Designing a minibinder against the edge of a thioesterase sheet

An exposed β-strand poses a problem of specificity. Its backbone can hydrogen-bond to almost any extended chain, so a binder must also suit the nonpolar, polar and charged side chains around it. Here the strand belonged to a thioesterase, and the binder was a 65-residue miniprotein. All structures and binding effects were computed rather than measured, and may be mistaken.

Target sequence: MTAFDGGQTPPTQRMDAQRGSFRFWTEEKLRNADTDQFRHVNNAAIATFFEAARMEIFAPSSVNTLMNGANLAVVRLLIEFSTELHFPGRVYVGSTVVETGNTSFKVRQGMFDCVHDNCCAVAEAICVLVRGDTKRPSTIAPELRAYLLKNDDAENFA

Starting binder: SFVMRRYIEFRFRSEESAKRVKENFEKKKKEAEKEGWKVTVTMDPYEDDGETIYSVSIRMKYVEQ

The two are predicted to dock like this:
Amino acid sequence: MTAFDGGQTPPTQRMDAQRGSFRFWTEEKLRNADTDQFRHVNNAAIATFFEAARMEIFAPSSVNTLMNGANLAVVRLLIEFSTELHFPGRVYVGSTVVETGNTSFKVRQGMFDCVHDNCCAVAEAICVLVRGDTKRPSTIAPELRAYLLKNDDAENFA
Amino acid sequence: SFVMRRYIEFRFRSEESAKRVKENFEKKKKEAEKEGWKVTVTMDPYEDDGETIYSVSIRMKYVEQ
Repeated sequence: MTAFDGGQTPPTQRMDAQRGSFRFWTEEKLRNADTDQFRHVNNAAIATFFEAARMEIFAPSSVNTLMNGANLAVVRLLIEFSTELHFPGRVYVGSTVVETGNTSFKVRQGMFDCVHDNCCAVAEAICVLVRGDTKRPSTIAPELRAYLLKNDDAENFA
Repeated sequence: SFVMRRYIEFRFRSEESAKRVKENFEKKKKEAEKEGWKVTVTMDPYEDDGETIYSVSIRMKYVEQ
């Protein structure tokens, strides 16, 4: 997987949605402003919830320091929508880094309805570390790589 | 020159949802093109385990001099 290969079409095979597959967890409150006239949460809001979950992986200060001033760019995003979400309510978003390259990593995500405890959408994102405004790739530091690939329950190191 | 590519795909079980998303990205295409992106938006149905899935794909290419 290359840092800038965002043009490759993903496989048509359905993504895995098992709840036990995810390490990082976030919770989102569904907002009426994110819905249509029938209180269905729109797809843009769902994409935003997946994005917020990816950003939370890097929220701890000790992890953010390991970024060495780099930012995330998403070069490939796949979302599979299964069932609709309705306001009001809450969702959990699970995220796991499943592999890394030199400057990139792949995140798999699942969105779960708190009321029915079922997966309403799944996502896969290929992210690249980029320096400042140049958009040029930056190498994933060894300690950051170890954090991203750590295989235990979601943790927050300060 | 510097070339970037981005790929976004949404997969729906509802043709109506797919058409709505395709229309929204076609509107956003104009804004992205003003910023130097070449944008292609497509919708392609396919069969998965007896169910029709409607894929909306957005391919973006940027070339910076």

In the starting model, Tyr7, Glu9 and Arg11 of the binder's first strand made backbone hydrogen bonds to target Val75, Leu77, Ile79 and Phe81. Binder Ile8, Phe10 and Phe12 covered nonpolar side chains along this stretch, and Arg11 formed a salt bridge with target Glu80. At one end, binder Phe2 and Met4 lay against target Lys135; at the other, Val21 of the binder's helix met target Asn43. Each trial applied mutations to the best sequence so far, called the working design.

In trial 1, the Y7V/E9Q/R11V/R59L change was predicted to hurt binding greatly. The strands still paired, but the binder shifted. Its Val7 no longer reached target Pro10, and Val11 lost arginine's salt bridge to target Glu80 and its contact with Leu78. Backbone pairing alone was apparently insufficient, although no single mutation could be blamed.

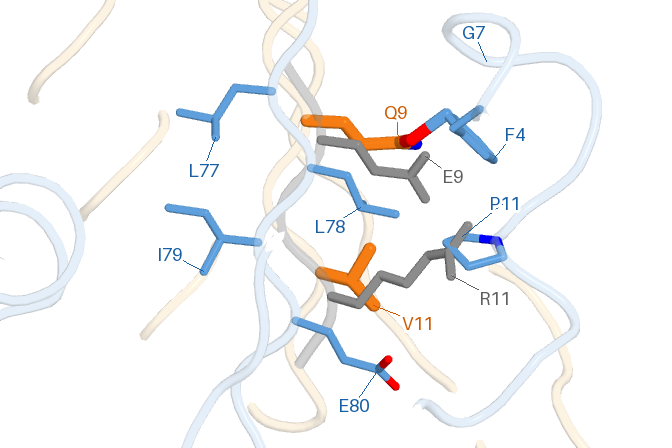
R11V and E9Q near target Leu77, Leu78, Ile79 and Glu80, with old side chains gray, new ones orange and target residues blue. Only one of the repeated predictions is pictured each time, with dashes for its possible hydrogen bonds; the text goes by what most predictions agree on, which may be fewer bonds.

In trial 2, the binder with F10I/R13H/D48E/R59L was a far weaker predicted hit than the working design. It could not be placed reliably on the target. Binder Phe10 had covered target Ile79 and Phe81, and Arg13 had touched target Ser82, but without dependable new contacts the cause remained unclear.

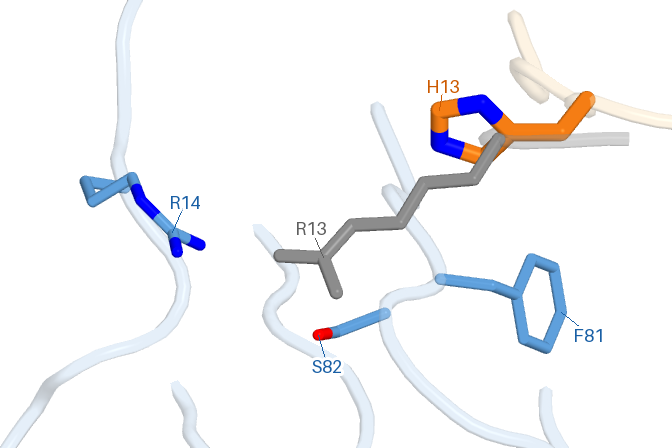
R13H with target Arg14, Phe81 and Ser82.

Trial 3 assessed R13K/E16A/R20E/T42S, and the modelled binder performed like the working design. Its Lys13 only grazed target Phe81 and Ser82, while the other mutated positions made no lasting contact before or after, which probably explained the tolerance. The starting sequence was kept.

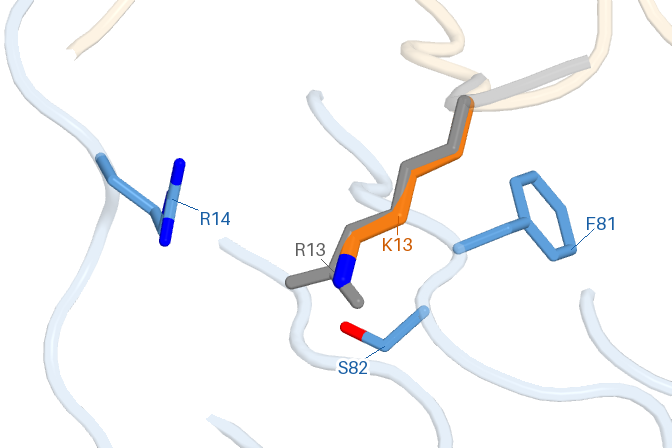
R13K beside target Arg14, Phe81 and Ser82.

In trial 4, F10M/F12G/R13K/D48S amounted to a predicted upgrade to binding and became the working design. Binder Met10 took over the ring's contacts with target Ile79 and Phe81, whereas Gly12 and Lys13 gave up packing. The binder moved, bringing its Phe2 against target Pro137. Flexible methionine may have let the strand settle more comfortably, but its contribution was not isolated.

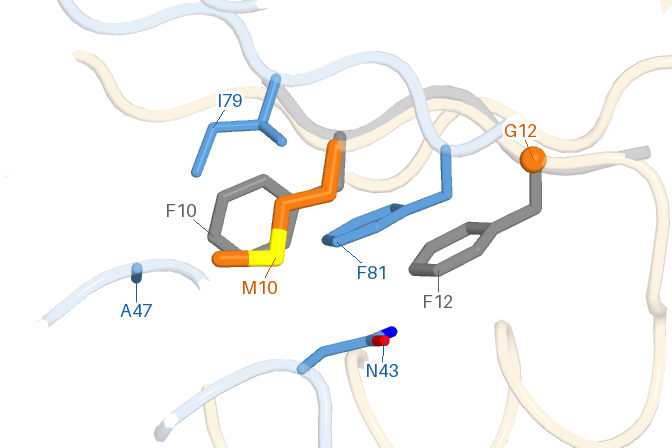
F10M and F12G with target Asn43, Ala47, Ile79 and Phe81.

In trial 5, the S17Q change helped predicted binding and was carried forward. Serine on the binder's helix had scarcely reached target Asn43 and Glu84. Glutamine rested against Asn43 and hydrogen-bonded to Glu84, although binder Val21 lost its contact with Asn43. This mutation was made alone, so the gain belonged to it, probably because the longer side chain carried a polar group across the gap.

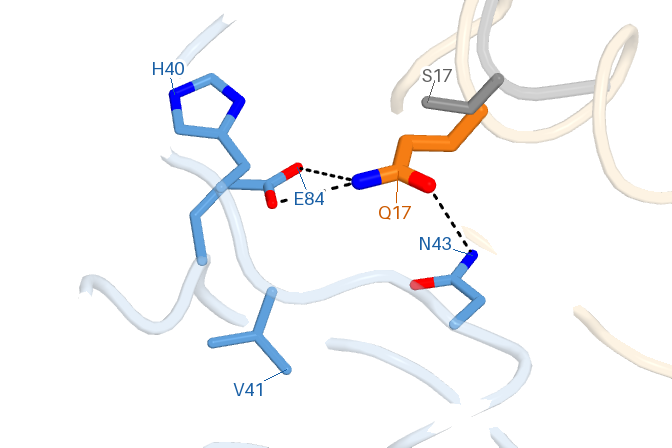
S17Q among target His40, Val41, Asn43 and Glu84.

In trial 6, the binder with R5K/R6K/G12M/V21I was a stronger predicted hit and became the working design. Its new lysines only brushed the target strand, but Met12 restored packing against target Phe81, and Ile21 reached target Asn43 and Ala44. Fuller nonpolar packing was a plausible cause, though polar contacts changed too. In this design, binder Arg20 hydrogen-bonded to target Asn42 and formed a salt bridge with Asp36, while binder Gln17 bonded to the target backbone at Val41 and Asn43.

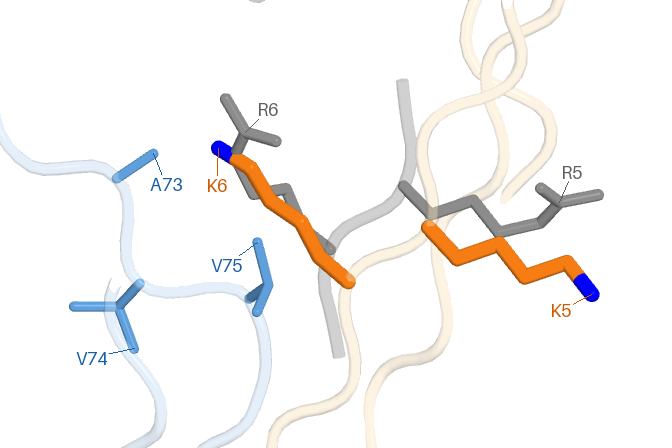
R5K and R6K alongside target Ala73, Val74 and Val75.

Trial 7 assessed M4F/E9D/M12Q/R20A, and the modelled binder underperformed the working design. Its Phe4 gained packing, Asp9 kept the strand pairing, and Gln12 added a hydrogen bond to target Asn43. However, Ala20 could not reach target Asp36 or Asn42, and binder Gln17 lost its bonds to the target backbone. The losses along the helix seemed to outweigh the additions.

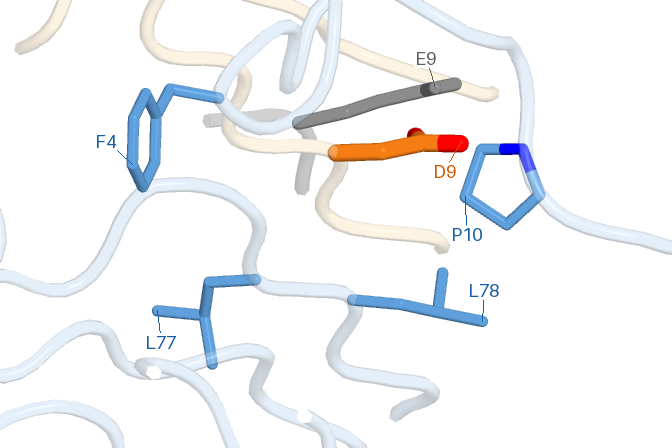
E9D with target Phe4, Pro10, Leu77 and Leu78.

In trial 8, K5M/R11L/Q17N/W37E was a large downgrade to predicted binding. Binder Leu11 retained arginine's contacts, but Glu37 lost the tryptophan's hold on target Lys135. Binder Asn17, one methylene shorter than glutamine, no longer bonded to target Val41 and Asn43. This suggested that the amide needed sufficient reach, though the other mutations may have shared the cost.

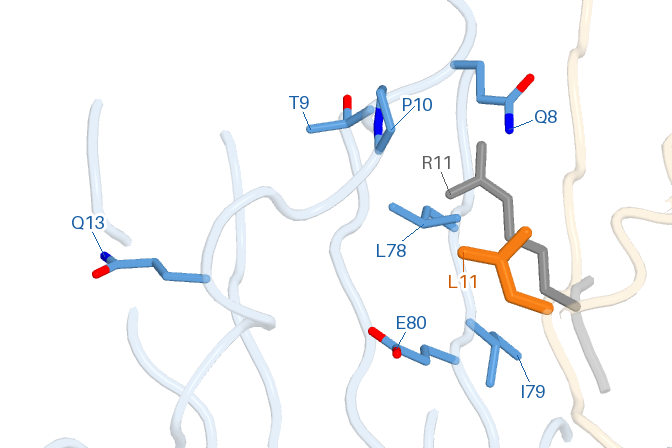
R11L near target Pro10, Leu78, Ile79 and Glu80.

In trial 9, mutant R11F showed diminished target binding in the model. The ring kept the contacts with target Leu78 and Glu80 and added Pro10 and Pro11, while binder Arg20 stopped packing against target Asp36. Arginine's positive charge may have suited acidic Glu80 better, even though the working design showed no salt bridge there. Extra nonpolar contact did not compensate.

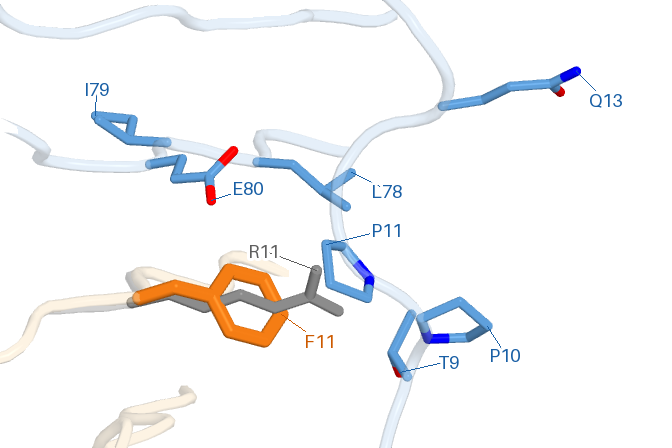
R11F near target Pro10, Pro11, Leu78 and Glu80.

In the K5E/E16A/Y46F/Q65N variant of trial 10, predicted recognition of the target was poorer. Binder Ala16 removed a negative charge close to target Asp36, and Phe46 found target Thr12. Both looked useful, yet the binder shifted, its Phe2 left target Pro137, and its Gln17 lost the bonds to the target backbone. The contacts did not reveal which mutation drove the movement.

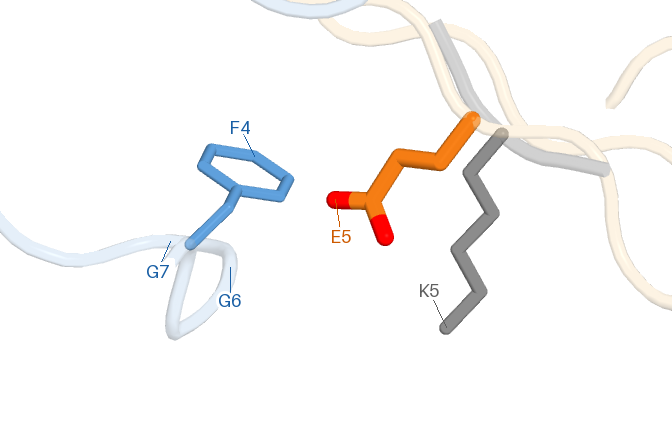
K5E with target Phe4, Gly6 and Gly7.

In trial 11, the F2Y/M12R/D44H/Y46F change hurt computed binding. Binder Arg12 gained a hydrogen bond to target Asn43 and a salt bridge to Glu84, and binder His44 and Phe46 met target Pro10. However, the more polar Tyr2 largely lost phenylalanine's seat on target Lys135, Arg136 and Pro137, and the hydrogen bonds from binder Gln17 disappeared. Loosening both ends of the interface probably cost more than the new contacts returned.

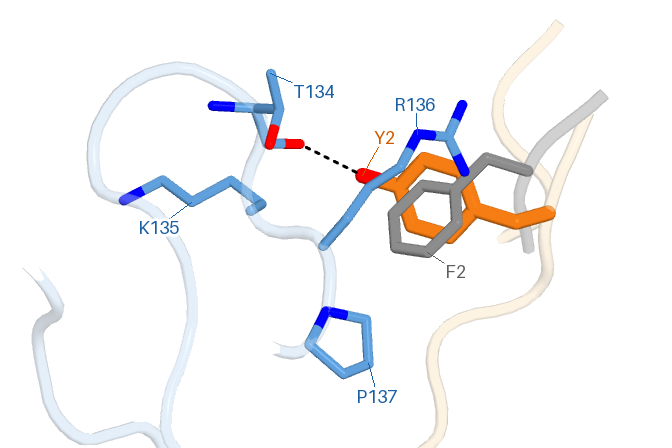
F2Y beside target Thr134, Lys135, Arg136 and Pro137.

In trial 12, the binder with K6G/E9L/K13E/R59V was a much weaker predicted hit than the working design. No reliable bound arrangement emerged. Binder Glu9 had sat in the middle of the paired strand, against target Leu78, while the other replaced residues had made little or no contact. Glycine may have destabilized that strand, but this remained conjecture.

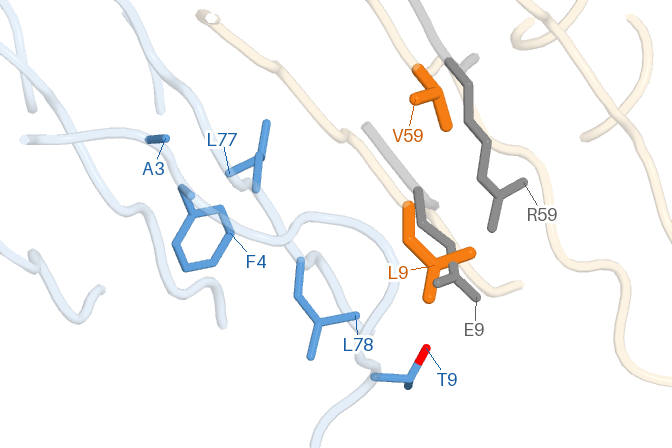
E9L and R59V with target Phe4, Thr9, Leu77 and Leu78.

Trial 13 assessed K5E/R11K/K13S/Q17M, and the modelled binder fell far short of the working design. Its Lys11 preserved arginine's contacts. Met17 lay against target Asn43 and Phe81 but had no amide with which to bond to the target backbone, and binder Phe2 and Arg20 both lost packing. The missing amide and the reduced positive charge were both possible causes.

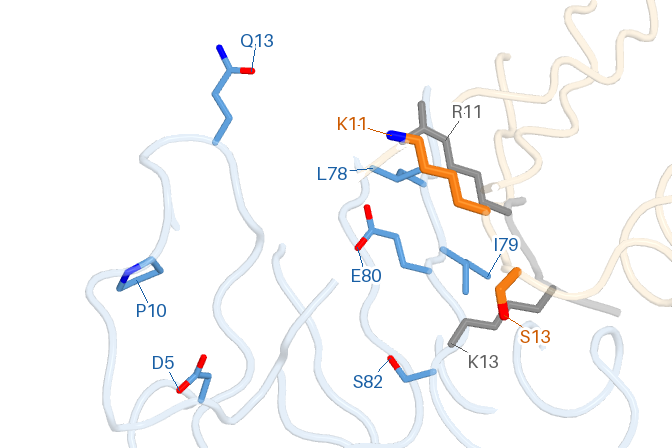
R11K and K13S near target Leu78, Ile79, Glu80 and Ser82.

In trial 14, M10L/R20A/K38E/V63T represented a predicted downgrade to binding. Binder Leu10 still covered target Ile79 and Phe81 but missed Ala47, which the longer methionine had reached. As in trial 7, Ala20 gave up target Asp36 and Asn42, and binder Gln17 lost its hydrogen bonds. Binder positions 38 and 63 stayed clear of the target, making them less likely causes.

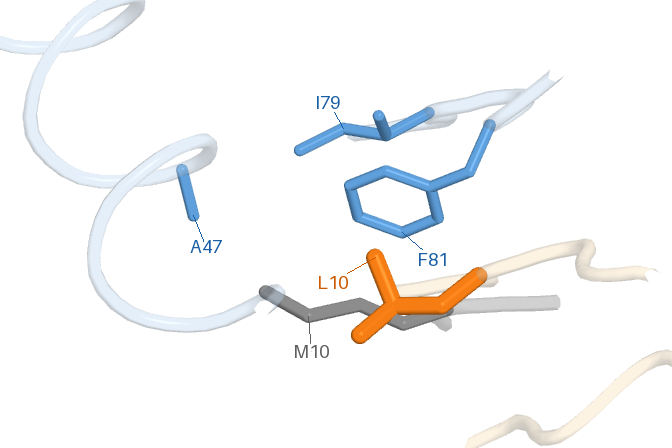
M10L with target Ala47, Ile79 and Phe81.

In trial 15, mutant T40S showed preserved target binding in the model. Neither threonine nor serine at this position on the binder's second strand made lasting contact with the target. A new contact between binder Tyr62 and target Lys135 brought no clear benefit, and the mutation was not kept.

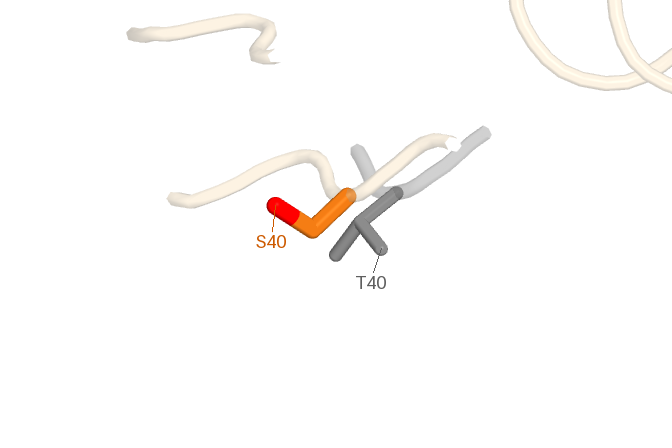
T40S, with no target residue near enough to be drawn.

In the K6R/M12F/Q17S/I21V variant of trial 16, predicted recognition of the target was poorer. These mutations restored starting residues. Binder Phe12 touched target Asn43 as well as Phe81, but Ser17 lost the hydrogen bonds, Val21 no longer reached target Ala44, and binder Arg20 lost its bond to target Asn42. The shorter helix side chains appeared to hold this region less well.

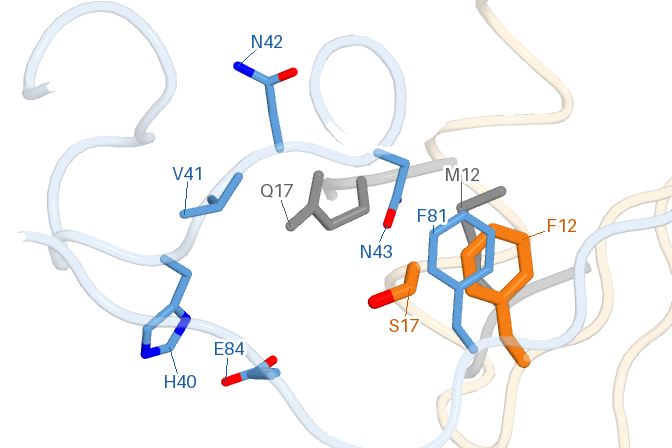
Q17S and M12F among target Val41, Asn42, Asn43, Phe81 and Glu84.

In trial 17, the K5A/R11H/R20Y/W37L change hurt predicted binding severely. Binder His11 maintained the strand pairing but lost target Leu78. Uncharged Tyr20 could not replace the salt bridge to target Asp36, and Leu37 fell short of target Lys135. Losses in separate parts of the interface probably added up.

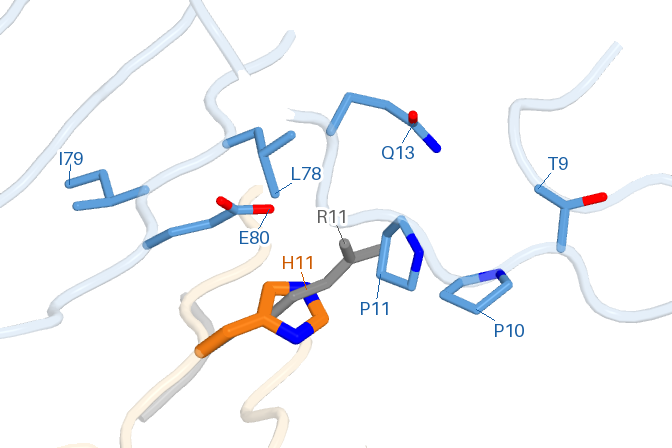
R11H near target Pro10, Leu78, Ile79 and Glu80.

In trial 18, the binder with M10F/K28M/E31K/M60R was a weaker predicted hit than the working design. Like leucine, Phe10 covered target Ile79 and Phe81 without touching Ala47, and binder Gln17 again lost its hydrogen bonds. This fitted a preference for methionine, although the other mutations, all out of contact with the target, could have acted through the binder's fold.

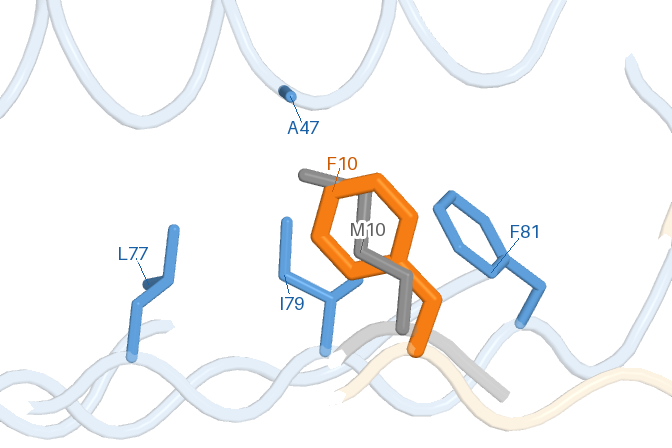
M10F with target Ala47, Leu77, Ile79 and Phe81.

The best design overall was therefore that of trial 6, which carried R5K/R6K/F10M/F12M/R13K/S17Q/V21I/D48S relative to the start. Its interface was modelled with confidence, and its predicted binding was far better than that of the starting binder.

Final binder: SFVMKKYIEMRMKSEEQAKRIKENFEKKKKEAEKEGWKVTVTMDPYESDGETIYSVSIRMKYVEQ

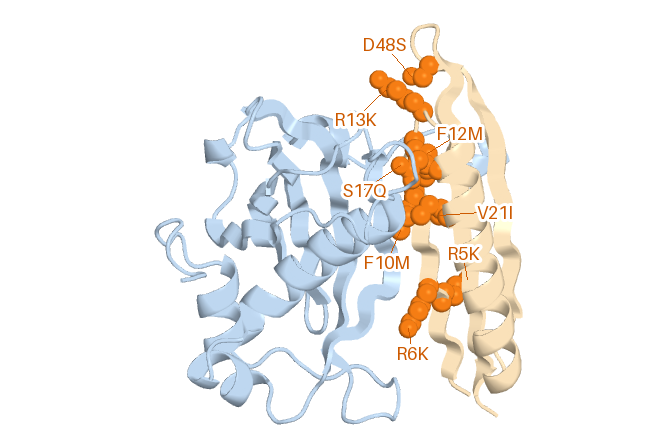
The final complex, with the target pale blue, the binder pale orange and side chains that differ from the start as orange spheres.

The predictions favored a binder that paired its positions 7, 9 and 11 with the target strand from Val75 to Phe81 and was secured at both ends. Along the binder's strand, they favored Ile8 against target Leu77, flexible nonpolar methionines at 10 and 12 around target Phe81, and arginine at 11 beside target Leu78 and Glu80. On its helix, they favored a long amide at 17 for the backbone of target Val41 and Asn43, arginine at 20 for target Asp36 and Asn42, and isoleucine at 21 for target Asn43 and Ala44. At the other end, the binder's aromatic Phe2 and Trp37 lay against target Lys135. Of these preferences, only Gln17 and Arg11 were isolated by single mutations, and Arg20 seemed to matter only once it had engaged the target.

The predictions argued against shortening binder Gln17 or removing its amide, replacing Arg11 with an uncharged residue, and trading the contacts at either end for new ones elsewhere. Binder Glu9 and Arg59 also warranted caution, since every variant that changed either fared worse, always alongside other mutations and for reasons their own contacts did not explain. Many poorer variants kept the strand pairing, so the predicted advantage appeared to lie in the side chains that surrounded it.